Engineer: The target is an HMA domain-containing protein from Eubacteriales, possibly just one domain of it: MGCCGHSNKDHSIVNTLNPQDGIVLKIEGMNCGHCKSSVEKALLKVPGVKQAEVDLAQKQAVVIGAVDRSILVKAVDEAGYRIINLP

The starting design is an antibody Fv: VH: EVQLVQSGAEVKKPGSSVKVSCKASGYDLEDGYMHWVRQAPGQGLEWIGYINPEYDLKKYAQKFQGRVTLTSDKSTSTAYMELSSLRSEDTAVYYCAREGDGNIGMAVWGQGTTVTVSS VL: DIQMTQSPSSLSASVGDRVTITCRASEHIDDGLSWYQQKPGKVPKLLIYNADSLEEGVPSRFSGSGSGTDFTLTISSLQPEDVATYYCQHNGSVPFTFGQGTRLEIK

Here is the predicted structure of the unmutated complex.
């Protein structure tokens, strides 16, 4: 039965969300897998969010759902992370 | 070309307030983070806070919490920093600075506003 | 609060010398560090962001390196116009504190 008894998706599972299909948030201050989980949890609490997936290497999250970008930005800020403007 | 032009020098008495303006041109004020930084005579740089008008986000260094207010006016493309209950230690050059696109380095700086607090 | 400690506080070097300035963060900040140059009587100018990315228009003799807590700014061949005070700043968590500065002079 393999490994450490935890689901660790950061390196063994390719991200499935296409940035072109969702809202992209560029996020600074994430430095570990705990940060990934914290941001994903904060985003998933927002009503209308169906999926949220953080990529630590690219410092971004992709969010699928019927939701306003500004609400997502505030959720990330409340979680203690900072949104960087995208062009 | 992105430019930040600040208001002129101020001389203030202890206990009063100062409001420094920072007019942006060459970009939409709402599309980024505007930082405020000060430098006392002969001293280093000190971060005060930032504002992001698009998302109504404001953060201040704890040292300034309760005395500083950052605001902006989209119609005039101007950011403001107000510092209250001034003391002689607040004598400094105050800068506004904007982040570059896609990173958080402060790429564009205003020319600075000298605030002198003396009795 | 994350403290940034620069070393040395000041230095004097000759034109053509390789100059190294260091910055240490009290907490891990990944690559979230910027370097600024402030010439006498001038406003600060961004040199390096994200620890090692050179800002547009900055001469290639400037470079940055490091990750985590230990960072270095290097000037490969010092020029007379590089007389300035250099500051590091972290971008990890509020407040975004600066190092105390390093004054560089020509010998």
């Amino acid at each position: 039965m393999g490994c450490c008894g935890h689901s660790n998706k950061d390196h063994s599972i390719v991200n499935t969300l296409n940035p072109q299909d969702g809202i992209v948030l560029k996020i600074e201050g994430m430095n570990c897998g705990h940060c990934k989980s914290s941001v994903e949890k904060a985003l998933l609490k927002v009503p209308g969010v169906k999926q949220a997936e953080v990529d630590l290497a690219q410092k971004q999250a992709v969010v699928i759902g019927a939701v306003d970008r500004s609400i997502l930005v505030k959720a990330v800020d409340e979680a203690g992370y900072r949104i960087i403007n995208l062009p | 070309e992105v430019q930040l032009v600040q208001s002129g020098a101020e001389v203030k008495k202890p206990g009063s307030s100062v409001k420094v303006s920072c007019k942006a041109s060459g970009y939409d004020l709402e599309d980024g983070y505007m930082h405020w930084v000060r430098q006392a005579p002969g001293q280093g740089l000190e971060w005060i806070g930032y504002i992001n008008p698009e998302y109504d986000l404001k953060k201040y260094a704890q040292k300034f919490q309760g005395r500083v207010t950052l605001t902006s006016d989209k119609s005039t493309s101007t950011a403001y920093m107000e510092l209250s209950s001034l003391r002689s230690e607040d004598t400094a050059v105050y800068y506004c600075a904007r982040e570059g696109d896609g990173n958080i380095g402060m790429a564009v700086w205003g020319q600075g506003t000298t605030v002198t607090v003396s009795s | 609060d994350i403290q940034m400690t620069q070393s040395p506080s000041s230095l004097s070097a000759s034109v053509g010398d390789r100059v190294t300035i260091t910055c240490r963060a009290s907490e891990h900040i990944d690559d979230g560090l910027s370097w600024y140059q402030q010439k006498p009587g001038k406003v600060p100018k961004l040199l390096i962001y994200n620890a090692d990315s050179l800002e547009e228009g900055v001469p290639s003799r400037f470079s940055g390196s490091g990750s985590g807590t230990d960072f270095t700014l290097t000037i490969s061949s010092l020029q007379p116009e590089d007389v300035a005070t250099y500051y590091c700043q972290h971008n990890g968590s509020v407040p975004f504190t600066f190092g105390q500065g390093t004054r560089l002079e020509i010998k």

How does it sit?

Analyst: Every structure and binding outcome here is a computer prediction, not a measurement. Numbering runs sequentially along each chain.

Target R82, in a loop, forms a salt bridge with heavy E99 and lies against heavy Y33, Y50 and I104 and light F96. Heavy Y33 also hydrogen-bonds to the backbone of target I83, and the heavy D31 backbone to target N85. CDR-H2 covers a target helix, where heavy K59 pairs with target D77. Light D31 pairs with target K59 but sits near the like-charged target E28.

Engineer: I'm deciding whether to order heavy Y55N + heavy L57K + light F96Y. Better or worse than the start?

Analyst: Neither; predicted binding is about the same, in a different pose. Heavy N55 leaves target R69, S70 and V73 to hydrogen-bond with D77, which heavy K57 also engages through a salt bridge. Light Y96 hydrogen-bonds to target E28 and R82. These polar gains may only offset the lost packing. The start remains the current lead.

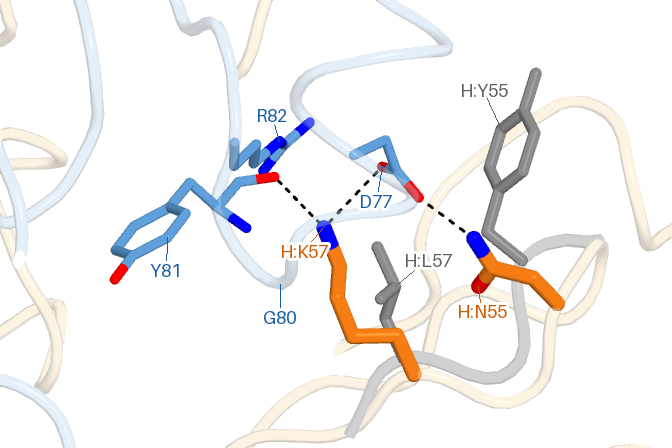
Heavy L57K + Y55N near target D77, Y81 and R82, with the old binder laid onto the new pose, old side chains gray, new ones orange and target residues blue. Dashes in these pictures mark polar contacts in a single prediction; the discussion ignores those that don't recur across predictions.

Engineer: Does heavy N52Y + light G32E + light S93N enhance binding?

Analyst: Yes, predicted binding improves, making this the current lead. Both light positions previously lacked steady contact. Now light E32 hydrogen-bonds to the backbone of target G29, despite the nearby acidic E28, and light N93 to that of target G80. The backbones of light N91 and G92 also bond to target R82, while heavy Y52 only grazes the target. The added hydrogen bonds plausibly explain the gain.

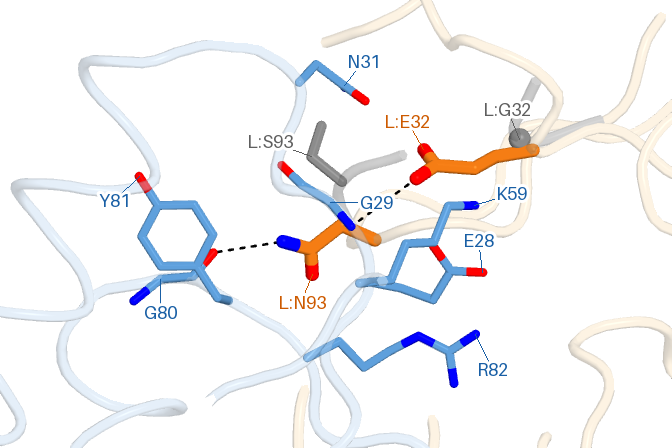
Light G32E + S93N near target E28, G29, G80 and R82.

Engineer: Quick question: does heavy Y52S + heavy E99Q + light F96E help?

Analyst: No, predicted binding is far worse, with no reliable pose. Target R82 stands to lose both its heavy-chain salt bridge and the light F96 ring. A new acid in CDR-L3 apparently cannot compensate.

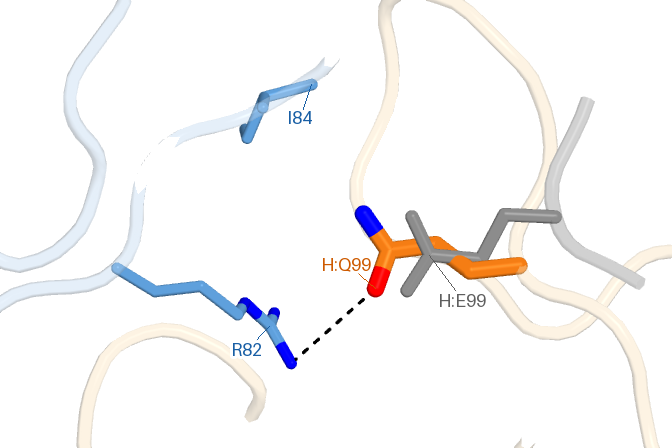
Heavy E99Q near target R82 and I84.

Engineer: Is it correct that heavy Y33V + heavy K59Y + heavy R98Q outperforms the current lead?

Analyst: No, it is predicted to underperform badly, and its placement is uncertain. Valine lacks the hydroxyl that heavy Y33 offers the target I83 backbone, and tyrosine cannot replace the lysine's salt bridge to target D77. Either loss could matter; heavy R98 only brushed target N85.

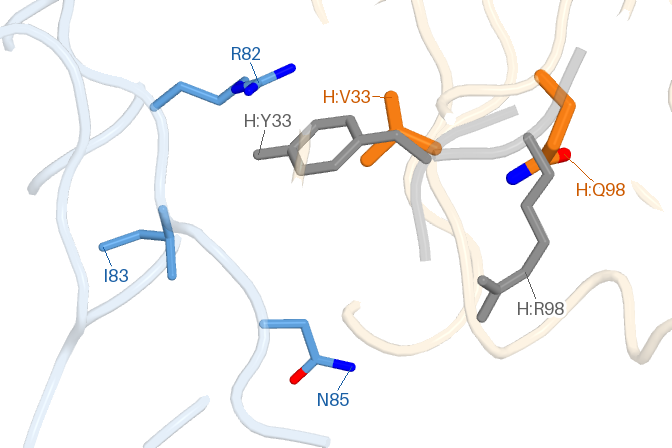
Heavy Y33V + R98Q near target R82, I83 and N85.

Engineer: What is the expected affinity change for heavy R98L + heavy I104N + light F96V?

Analyst: A predicted decrease. Heavy I104 lay against target E28 and I84, whereas asparagine makes only glancing contact. Light V96 no longer holds against target R82, and two CDR-L3 hydrogen bonds disappear. CDR-L1 gains contacts with target N31 and K59, apparently too little to offset the thinner packing.

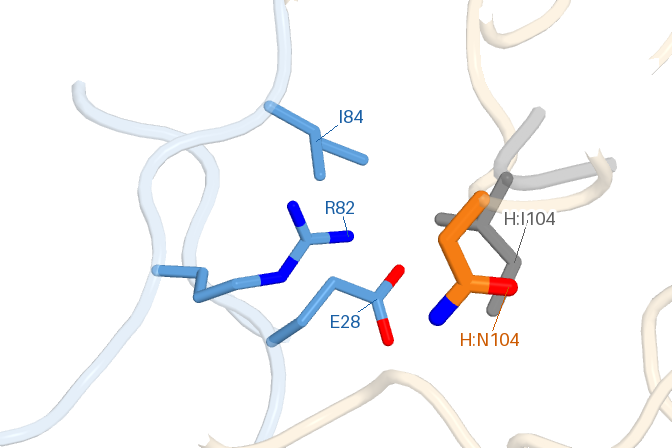
Heavy I104N near target E28, R82 and I84.

Engineer: Would heavy D31I + heavy Y50W + light E32Y bind better or worse?

Analyst: Far worse in the prediction, with no dependable pose. Light E32's bond to target G29 is at risk, and tryptophan may crowd heavy position 50, beside target D77 and R82. Heavy D31 bonds through its backbone, so its role is less clear.

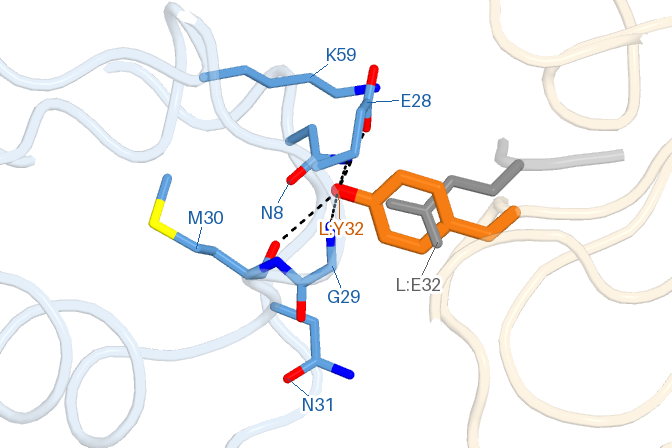
Light E32Y near target E28, G29, N31 and K59.

Engineer: Does heavy Y33R + heavy E99S + light F96V enhance binding?

Analyst: No, it sharply reduces predicted binding and leaves the pose unresolved. Target R82 would lose its acidic partner and two aromatic neighbours while facing another arginine, which probably repels it.

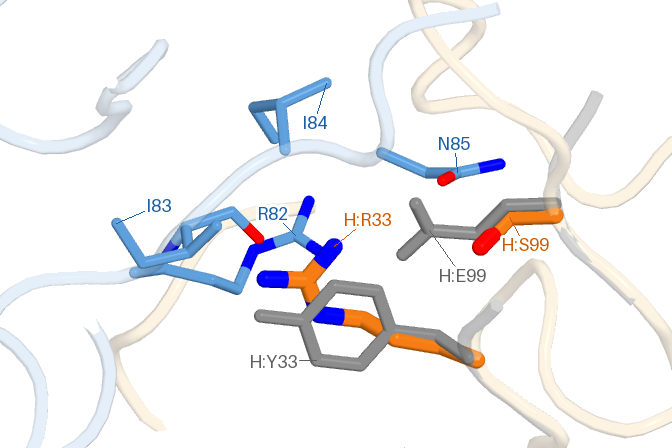
Heavy Y33R + E99S, laid onto the earlier design's pose, near target R82, I83 and N85.

Engineer: Does heavy G102T + light D30W + light E32Y bind any better?

Analyst: No, modelled binding falls steeply, and no pose is convincing. Two CDR-L1 acids become bulky aromatics near the positive target K59, likely a poor match. Threonine may also constrain CDR-H3 where glycine skimmed target N85.

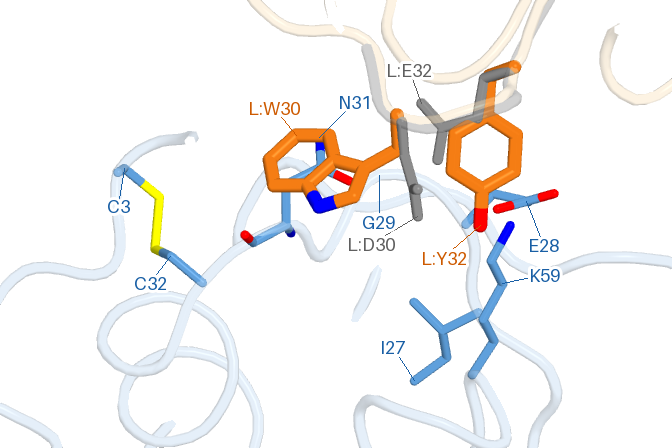
Light E32Y + D30W, laid onto the earlier design's pose, near target E28, G29, N31 and K59.

Engineer: Is it fair to say heavy Y55R + heavy R98K + light H28F beats the current lead?

Analyst: No, it is predicted to bind worse, without a trustworthy pose. Heavy Y55 rested on target S70 and V73 and hydrogen-bonded to R69, so arginine could bring like charges together. The other two positions had only marginal contact.

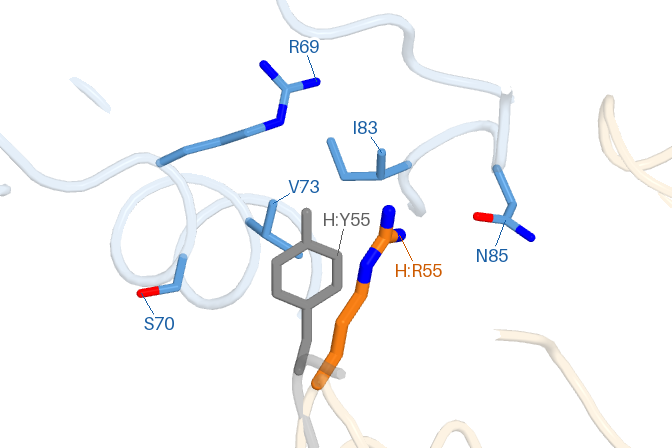
Heavy Y55R near target R69, S70 and V73.

Engineer: What affinity change is expected for heavy E99Q + light H28Q?

Analyst: A large computed decrease, with no settled pose. Light H28 hardly met target N31, so suspicion falls on heavy E99Q. Glutamine keeps glutamate's shape but lacks the charge to pair with target R82.

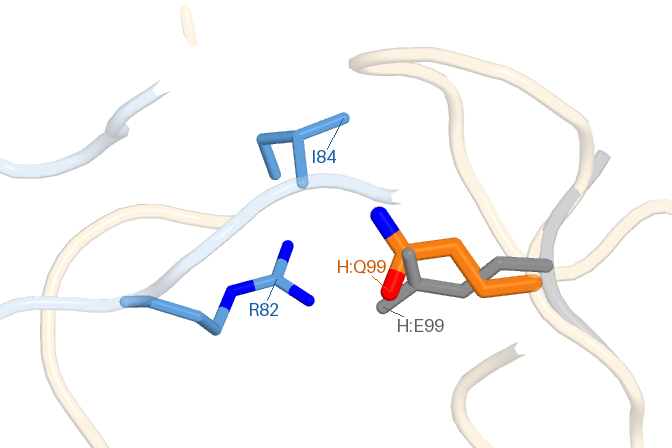
Heavy E99Q, laid onto the earlier design's pose, near target R82 and I84.

Engineer: Suppose I order heavy L57I + heavy N103G. Better or worse?

Analyst: Better; predicted binding improves, and this becomes the current lead. Heavy I57 rests on target D77 as leucine did. Heavy G103 skims target E28, I84 and N85, where asparagine had no steady contact. Glycine may let CDR-H3 resettle: heavy D101 now reaches target P87, while heavy I104 loses its packing. Light E32 also gains a salt bridge to target K59.

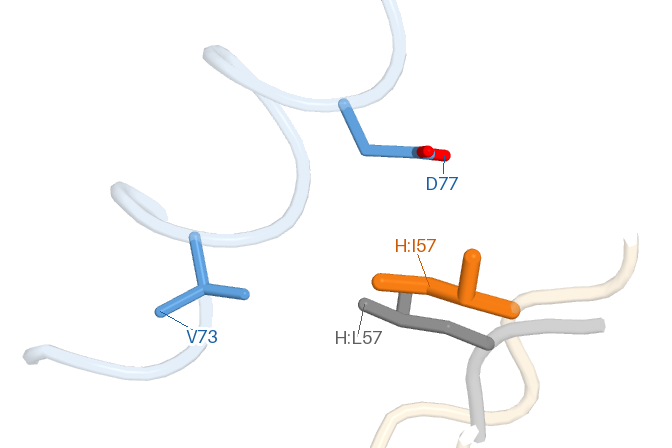
Heavy L57I near target V73 and D77.

Engineer: Does heavy Y33Q + heavy Y55R strengthen binding?

Analyst: No, predicted binding is much weaker and the placement unreliable. Two rings go, one from target R82 and I83, the other from target S70 and V73. Flexible polar side chains probably cover those surfaces poorly.

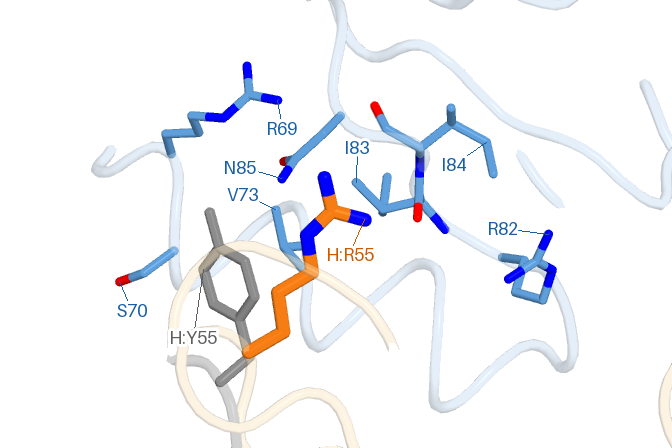
Heavy Y55R, laid onto the earlier design's pose, near target R69, S70 and V73.

Engineer: Does heavy Y50W + heavy Y55A + heavy G103L help?

Analyst: No, it is predicted to bind far worse. Heavy W50 only grazes target R82, which heavy L103 now lies against, and heavy A55 still meets the target helix. The pose shifts: CDR-H2 gains helix contacts, but CDR-L1 loses both salt bridges to target K59 and its bond to G29. That trade seems costly.

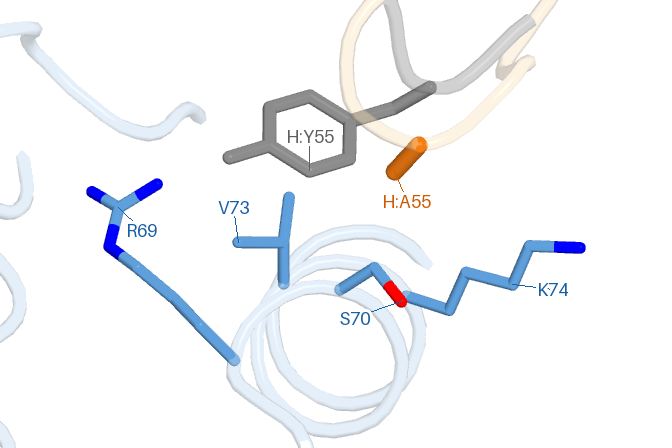
Heavy Y55A near target R69, S70, V73 and K74.

Engineer: Would I be correct that heavy K58I + light N91T + light F96L outperforms the current lead?

Analyst: Correct, by prediction, so it takes over as the current lead. Light T91 keeps the backbone bond to target R82, light L96 touches that arginine less than phenylalanine did, and heavy I58 has no steady contact. The benefit may be indirect: heavy D101 gains a hydrogen bond to target N85, light H28 gains one to target N31, and light E32 settles against target E28.

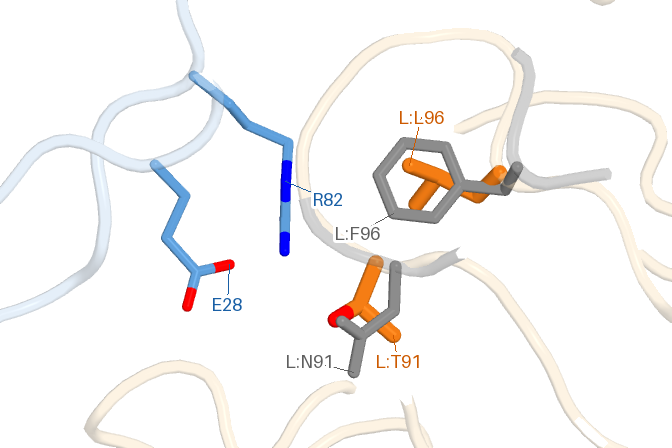
Light N91T + F96L near target E28 and R82.

Engineer: What is the expected change for heavy D31Y + heavy E99F + light E32M?

Analyst: A large drop in predicted affinity, with no credible pose. Hydrophobic residues replace the acids paired with target R82 and K59, probably leaving both charges less well satisfied.

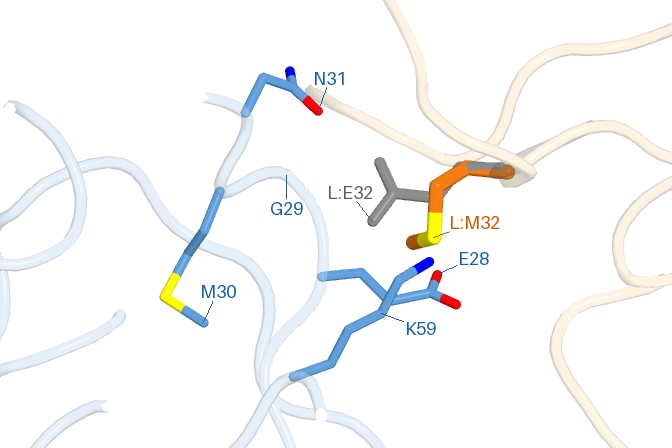
Light E32M, laid onto the earlier design's pose, near target E28, G29 and K59.

Engineer: Is heavy D31H + light H28Y + light E32S better or worse?

Analyst: Neither; predicted binding is on par, and the current lead stays. Heavy H31 and light Y28 keep their backbone bonds to target N85 and N31 respectively, and the tyrosine adds packing. Light S32 gives up the links to target G29 and K59 but replaces a like-charge encounter with a hydrogen bond to target E28. Gains and losses may cancel.

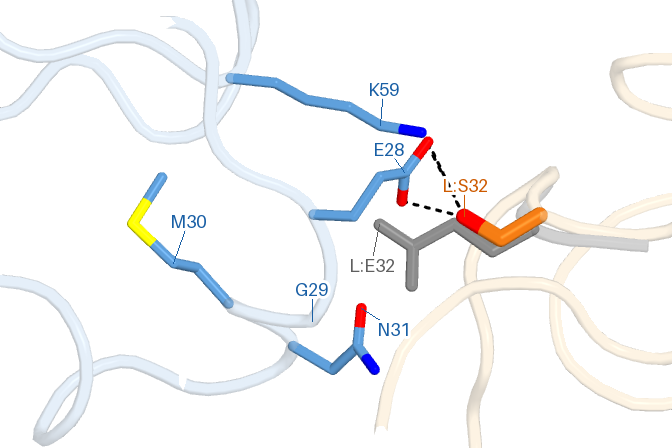
Light E32S near target E28, G29 and K59.

Engineer: Does heavy E54K + heavy A107V enhance binding?

Analyst: Yes, predicted binding rises, and it becomes the current lead. Neither position steadily touches the target, before or after. Light E32 gains a hydrogen bond to target N31 as light H28 loses one, and heavy Y33 stops resting on target R82. These contacts do not explain the gain.

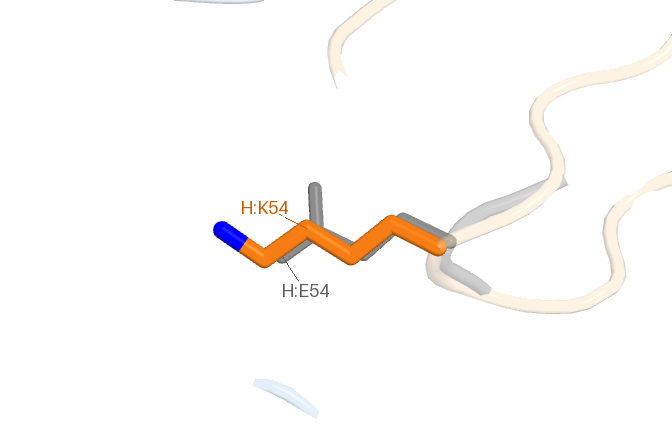
Heavy E54K, with no target residue close enough to be drawn.

Engineer: Which design is best overall?

Analyst: That last variant, predicted to bind far better than the start, with a confidently modelled interface: VH: EVQLVQSGAEVKKPGSSVKVSCKASGYDLEDGYMHWVRQAPGQGLEWIGYIYPKYDIIKYAQKFQGRVTLTSDKSTSTAYMELSSLRSEDTAVYYCAREGDGGIGMVVWGQGTTVTVSS VL: DIQMTQSPSSLSASVGDRVTITCRASEHIDDELSWYQQKPGKVPKLLIYNADSLEEGVPSRFSGSGSGTDFTLTISSLQPEDVATYYCQHTGNVPLTFGQGTRLEIK

It carries heavy N52Y + E54K + L57I + K58I + N103G + A107V and light G32E + N91T + S93N + F96L.

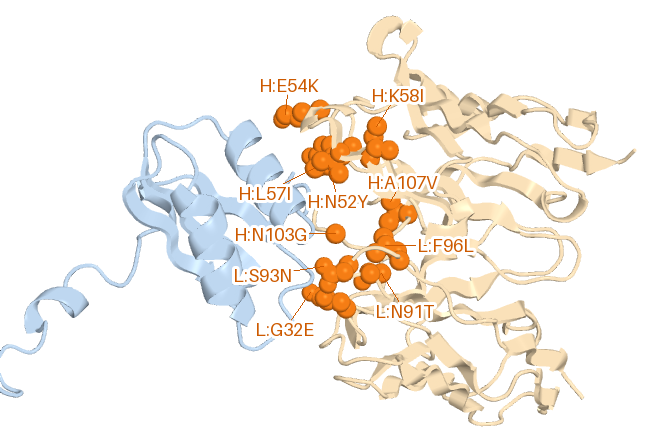
The whole final complex, target pale blue and binder pale orange, with side chains that differ from the start as orange spheres.

Engineer: So what does this target want from a binder?

Analyst: The predictions favor an acid at heavy 99 facing target R82, with heavy Y50 and a sizeable side chain at light 96 alongside, though that one need not be aromatic. They favor heavy Y33 bonding to the target I83 backbone, and heavy Y52, D101 and G102 bonding to target N85. On the helix, they favor heavy Y55 over target S70 and V73, and heavy K59 paired with target D77. Target K59 suits the acids at light 30 to 32, although serine at light 32 is tolerated in one variant.

They disfavor removing the charge at heavy 99, replacing heavy Y33, and placing arginine at heavy 55, tryptophan at heavy 50 or large hydrophobic residues at light 32. Every variant changes several residues together, so each single-position preference remains an inference.